The target is a phycobilisome protein from Cyanophyceae.

Target sequence: MLTQLDRLTTEADGRFATAAELKFLRDYLDTVDERVETYKKIGAAADSMVSEIQQRQLSAKSSCYTFSGKDQASICRRDLTNAIRLSATAMLFADLDLLRDGFLLWYRTIVKSFNYSHMAENTYGKQLPDMMKKLLSPLEYTYMQPILSLNHSILSQ

Starting nanobody, numbered sequentially along the chain: EVQLVESGGGVVQPGGSLRLSCAASGSTISGFILYWYRQAAGIERELIATIYDDGSSLYVDSVKGRFTISRDNSENTMYLQMNSLRAEDTGLYYCAASNFRRHPPEDYWGQGTLVTVSS

Nothing here has been measured; all structures and outcomes are computed predictions.

## Mutant 1: Tyr52Leu

The binder's Tyr52, in CDR2, lies against the target's helical residues Ile75, Arg78 and Asp79, and hydrogen-bonds to Asp79. Once Tyr52Leu is introduced, the predicted interaction weakens sharply relative to the starting design, which remains our reference. No reliable pose emerges. Leucine is hydrophobic, but the site probably needs tyrosine's broad ring, its hydroxyl, or both.

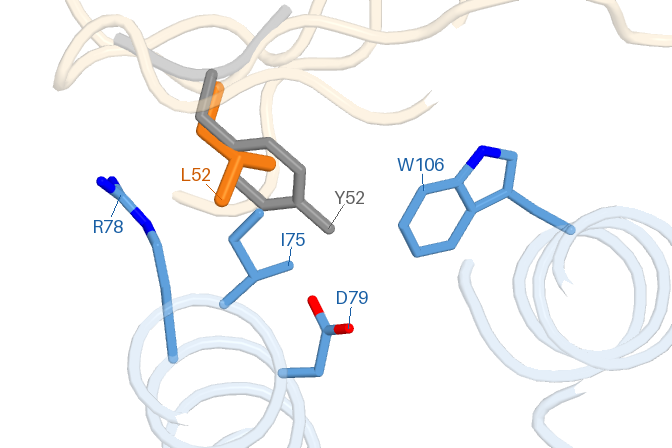
Tyr52Leu, with the old side chain gray, the new one orange, and target residues Ile75, Arg78, Asp79 and Trp106 blue. Only one of the repeated predictions is pictured each time, with dashes for its possible hydrogen bonds; the text counts only contacts that most of the models share.

## Mutant 2: Tyr52Leu and Phe100Gly

Tyr52Leu now comes with Phe100Gly in CDR3. Phe100 touches target Leu86, Phe103 and Trp106, and its backbone hydrogen-bonds to Arg85. The double change badly hurts predicted binding, and the binder cannot be placed with confidence. Since Tyr52Leu is so damaging alone, we cannot tell what the glycine contributes.

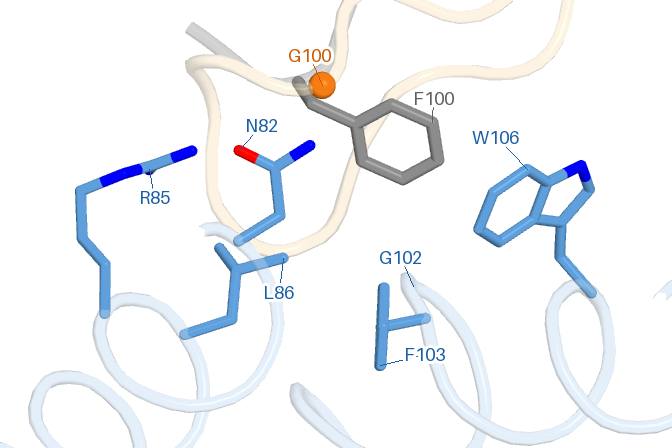
Phe100Gly, laid onto the reference pose, near target Arg85, Leu86, Phe103 and Trp106.

## Mutant 3: Tyr52Arg

Arginine replaces the binder tyrosine that spans target Ile75, Arg78 and Asp79. Think of Tyr52Arg as a major downgrade to predicted binding. Arginine could in principle pair with Asp79, but it would also bring positive charge close to Arg78. Without a dependable pose, that repulsion is only a guess.

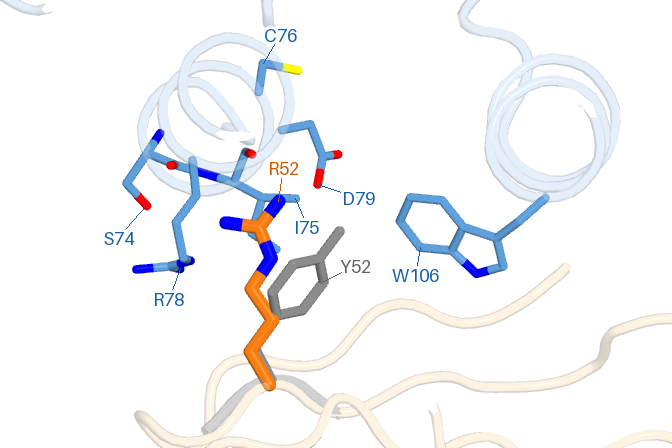
Tyr52Arg, laid onto the reference pose, near target Ile75, Arg78 and Asp79.

## Mutant 4: Tyr52Asp

This edit puts a short acid where the binder's tyrosine bonds to target Asp79. If Tyr52Asp is introduced, binding is expected to weaken greatly. The pose is again uncertain. Aspartate may repel Asp79, although losing the tyrosine is the simpler explanation, given that leucine and arginine also fare poorly.

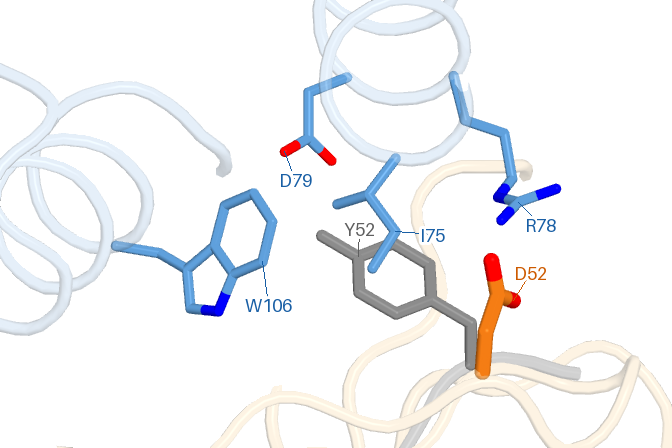
Tyr52Asp, superposed on the reference pose, with target Ile75, Arg78, Asp79 and Trp106.

## Mutant 5: Pro105Ile

Pro105, in the binder's CDR3, rests on target Leu86 and Gly102. Once Pro105Ile is made, the binder is predicted to grip about as tightly as the reference does, and the edit is not kept. Isoleucine retains both contacts and adds target Phe103. Elsewhere, binder Asp53 forms a salt bridge with target Arg78, binder Asp54 presses against that arginine, and binder Phe100 reaches target Asn82. These extra contacts bring no evident benefit.

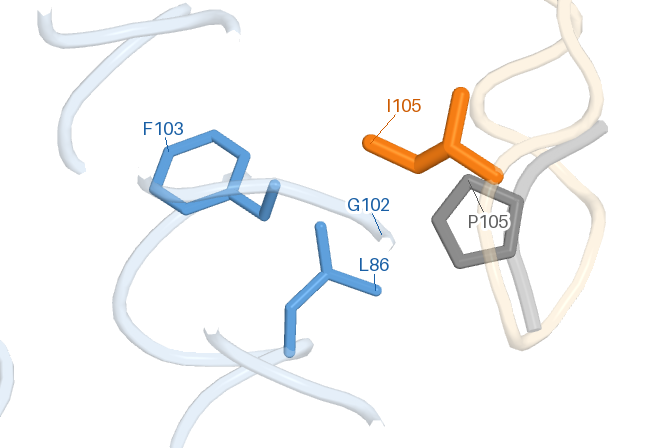
Pro105Ile beside target Leu86, Gly102 and Phe103.

## Mutant 6: Tyr52Phe and Pro104Ser

Tyr52Phe removes the hydroxyl from the binder residue that bonds to target Asp79, while Pro104Ser replaces a CDR3 proline touching target Leu98. Following these edits, predicted binding is greatly reduced, with no trustworthy pose. It is tempting to blame the hydroxyl, but serine could also loosen CDR3, and neither edit is tested alone.

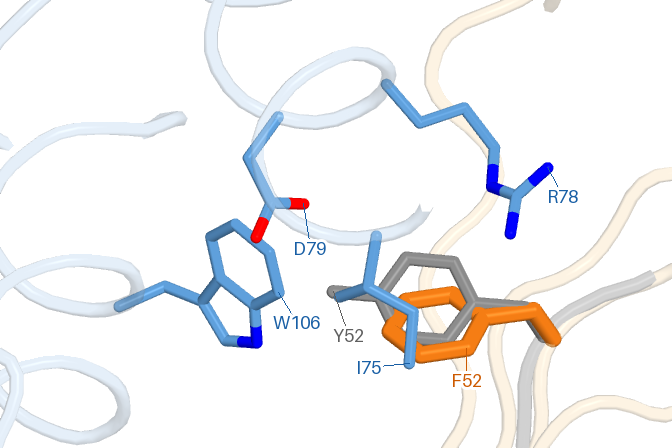
Tyr52Phe, laid onto the reference pose, near target Ile75, Arg78 and Asp79.

## Mutant 7: Phe100Ile

The binder's Phe100 sits among target Leu86, Phe103 and Trp106. Once Phe100Ile is introduced, the modelled interaction weakens. The new contacts cannot be assigned reliably, but a branched aliphatic side chain probably fits this partly aromatic patch less well than a flat ring.

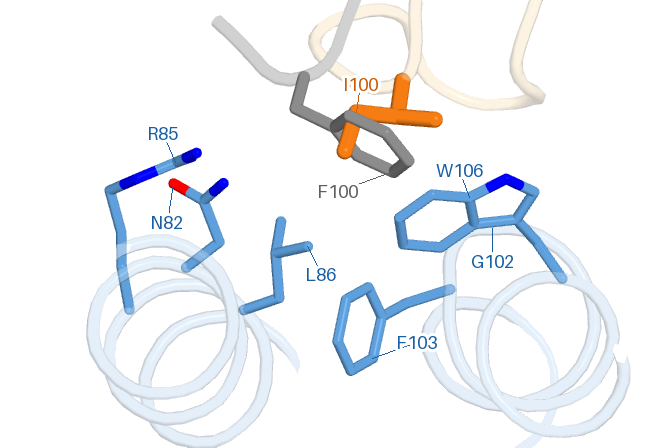
Phe100Ile with target Arg85, Leu86, Phe103 and Trp106.

## Mutant 8: Phe100Tyr

Here the binder keeps the ring that meets target Leu86, Phe103 and Trp106, and adds a hydroxyl. The Phe100Tyr change hurts predicted binding and leaves the pose in doubt. The hydroxyl may be crowded, or buried without a partner. Together with isoleucine, this suggests a site sensitive to both shape and polarity.

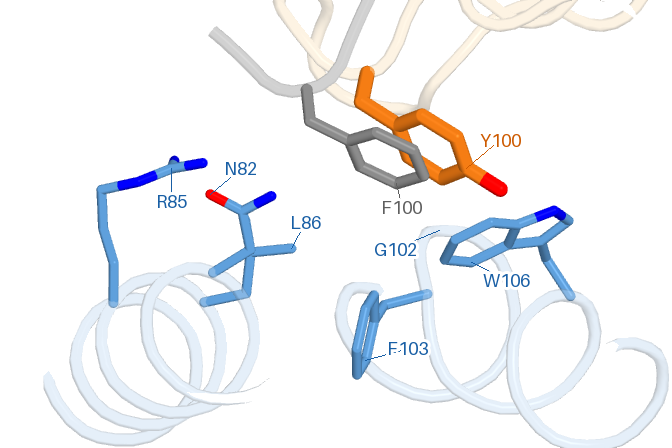
Phe100Tyr with target Asn82, Leu86, Phe103 and Trp106.

## Mutant 9: Pro105Lys

Lysine replaces the binder proline lying against target Leu86 and Gly102. Think of Pro105Lys as an upgrade to predicted binding; this mutant becomes the reference. Lys105 keeps Gly102 and trades Leu86 for target Trp106. The loop's other contacts shift too: binder His103 stops packing against target Thr89 and takes over target Leu98 from Pro104, while Phe100 loses its backbone bond to target Arg85. The gain may come from laying a long, positively charged side chain against the tryptophan, which neither proline nor isoleucine engages.

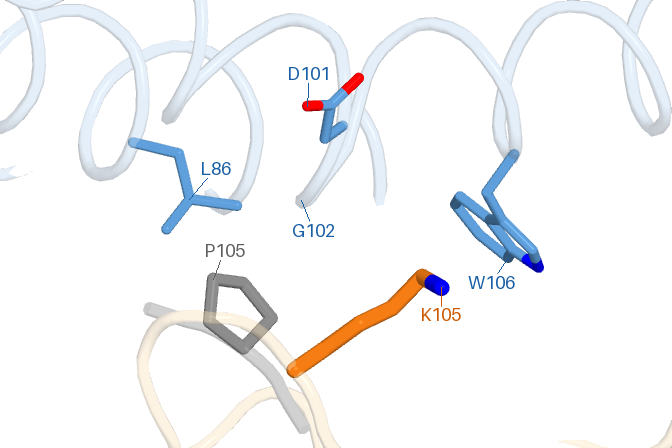
Pro105Lys among target Leu86, Asp101, Gly102 and Trp106.

## Mutant 10: Tyr52Lys

In the new reference, binder Tyr52 still contacts target Ile75, Arg78 and Asp79. If Tyr52Lys is introduced, binding is expected to fall steeply. No convincing pose is found. A flexible cation apparently cannot stand in for the tyrosine, much as with arginine.

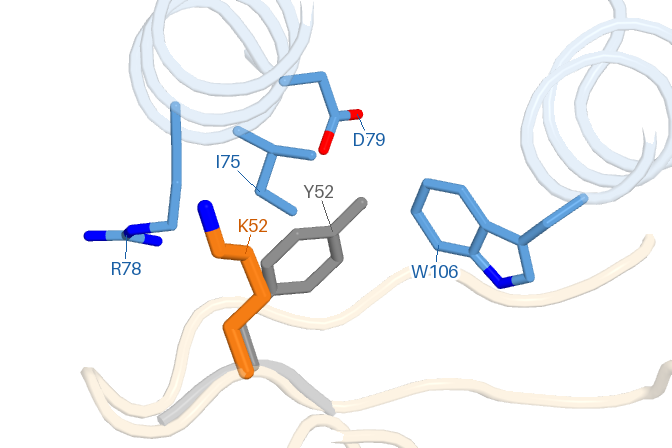
Tyr52Lys, superposed on the reference pose, near target Ile75, Arg78 and Asp79.

## Mutant 11: Tyr59Thr and His103Gly

The binder's Tyr59, in CDR2, only grazes target Phe114, while its His103 leans on target Leu98. Once Tyr59Thr and His103Gly are made, the binder is predicted to grip more tightly than the reference, and both edits are carried forward.

Neither new residue makes much contact: Thr59 brushes Phe114, and Gly103 skims target Arg85 and Leu86. However, binder Pro104 returns to Leu98, Phe100 recovers its backbone bond to Arg85, and Ser57 gains one to target Gln72. Binder Lys64 loses a bond to the backbone of target Phe67. The loops may be settling more comfortably, though we cannot credit either edit separately.

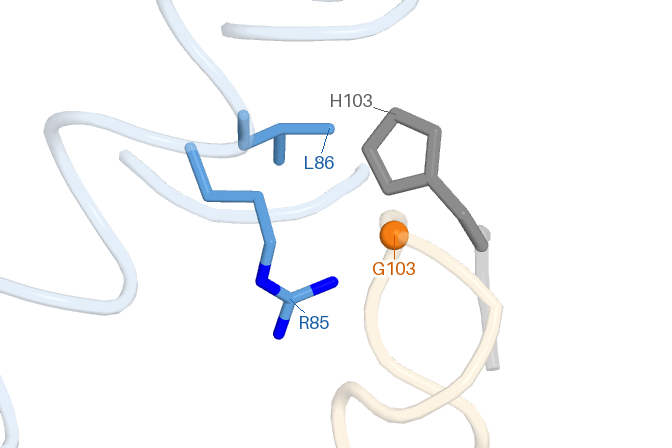
His103Gly near target Arg85 and Leu86, with the old binder laid onto the new pose.

## Mutant 12: Ile33Met

Ile33, in the binder's CDR1, sits against target Trp106. Following Ile33Met, predicted binding is reduced, so isoleucine stays. Methionine still touches Trp106, but the contacts just gained by binder Ser57, Phe100 and Pro104 all disappear. Perhaps the longer, more flexible side chain changes how the whole binder sits.

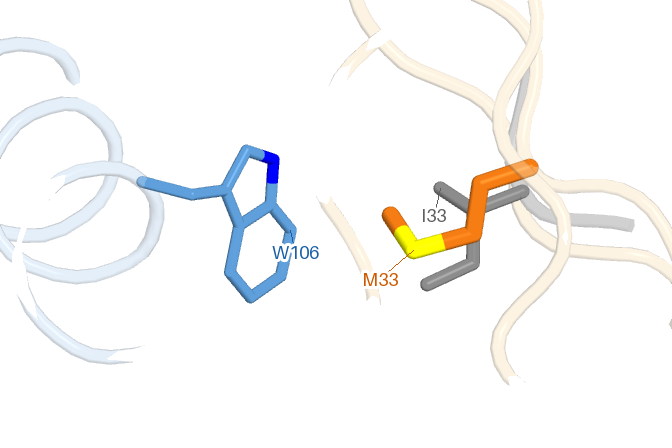
Ile33Met beside target Trp106.

## Mutant 13: Asp54Ser

Asp54, in the binder's CDR2, forms a salt bridge with target Arg78. The Asp54Ser change greatly helps predicted binding, giving us a new reference. Serine makes only glancing contact with target Ser74 and Ile75, and Arg78 now hydrogen-bonds to the backbone of binder Gly31. In the framework, Leu47 loses target Thr109, and Asp61 and Lys64 lose their bonds to target Ser68. Removing the acid may free Arg78 for a better-placed partner, though the contacts hardly explain so large a gain.

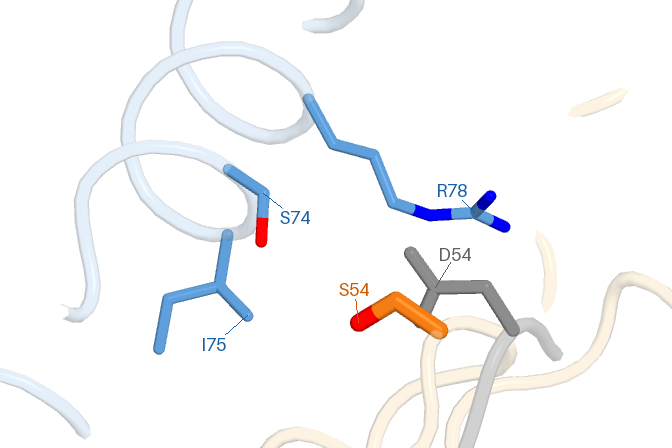
Asp54Ser with target Ser74, Ile75 and Arg78.

## Mutant 14: Ser56Ile and Lys105Tyr

Binder Ser56 lies just within reach of target Gln72, Ser74 and Ile75. Binder Lys105 rests on target Trp106 and shares a backbone-to-backbone hydrogen bond with Gly102. Once Ser56Ile and Lys105Tyr are introduced, the computed interaction weakens severely, and no clear pose remains. Isoleucine could crowd the target helix, or tyrosine could disturb CDR3; the pair does not tell us which.

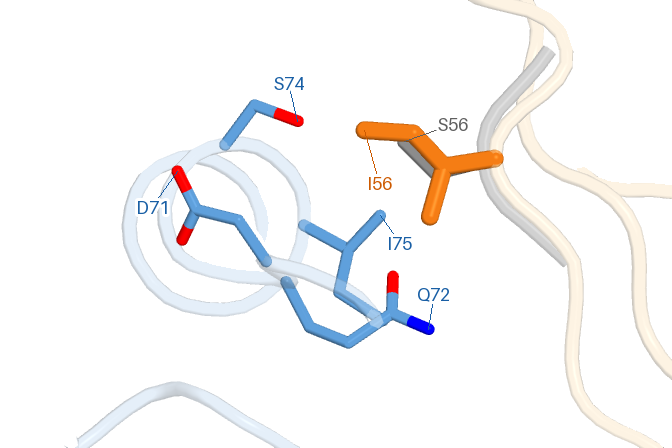
Ser56Ile, laid onto the reference pose, near target Asp71, Gln72, Ser74 and Ile75.

## Mutant 15: Tyr35Trp

Tyr35, in the binder's CDR1, hydrogen-bonds to target Trp106. Think of Tyr35Trp as a large downgrade to predicted binding. The pose is too uncertain to read, but tryptophan lacks the hydroxyl and is bulkier, so it plausibly both breaks the bond and crowds its neighbours.

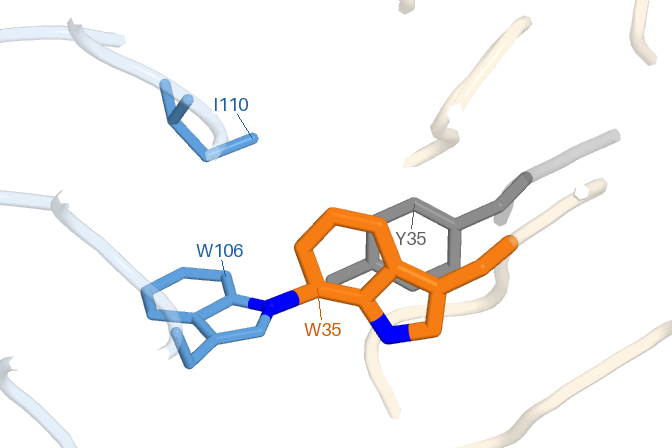
Tyr35Trp beside target Trp106 and Ile110.

## Mutant 16: Lys105Pro

This edit restores the binder's original proline in place of the lysine that contacts target Gly102 and Trp106. If Lys105Pro is introduced, binding is expected to weaken greatly, so lysine stays. Proline touches Gly102 but misses Trp106, and it has no backbone NH to donate. Binder Gly31 loses target Arg78, and Phe100 loses target Asn82 and Arg85, although Asp61 and Lys64 regain target Ser68. The loss looks larger than lysine's earlier gain, suggesting that the intervening edits depend on it.

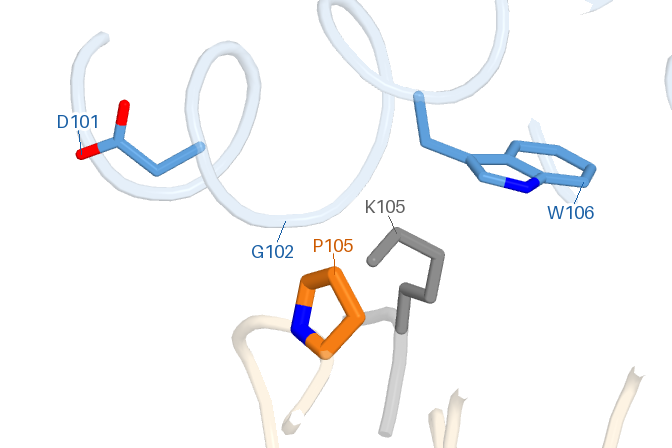
Lys105Pro with target Asp101, Gly102 and Trp106.

## The final design

The best design is mutant 13, which carries Asp54Ser, Tyr59Thr, His103Gly and Pro105Lys. It is predicted to bind far better than the starting nanobody, and its interface is modelled with confidence.

Final sequence: EVQLVESGGGVVQPGGSLRLSCAASGSTISGFILYWYRQAAGIERELIATIYDSGSSLTVDSVKGRFTISRDNSENTMYLQMNSLRAEDTGLYYCAASNFRRGPKEDYWGQGTLVTVSS

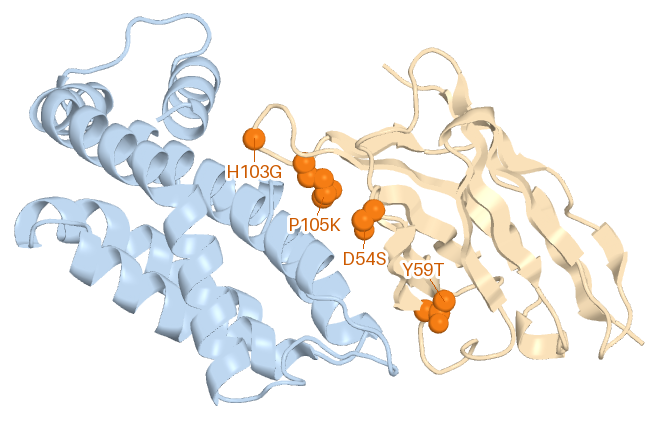
The final complex, with the target pale blue, the binder pale orange, and side chains that differ from the start as orange spheres.

## What this target wants

The predictions favor a binder that surrounds target Trp106, using a branched Ile33, a hydrogen-bonding Tyr35, a nonpolar aromatic Phe100 and a long Lys105 whose backbone bonds to target Gly102. They also strongly favor binder Tyr52 against target Ile75, Arg78 and Asp79. Binder Leu47, Thr50, Leu58 and Val60 cover target Phe114, though no mutant tests them.

Around these anchors, the predictions favor smaller binder residues: serine at 54, even at the cost of a salt bridge, and Thr59 with Gly103 as a pair. They argue against leucine or a charged residue at 52, isoleucine or tyrosine at 100, methionine at 33, tryptophan at 35 and proline at 105.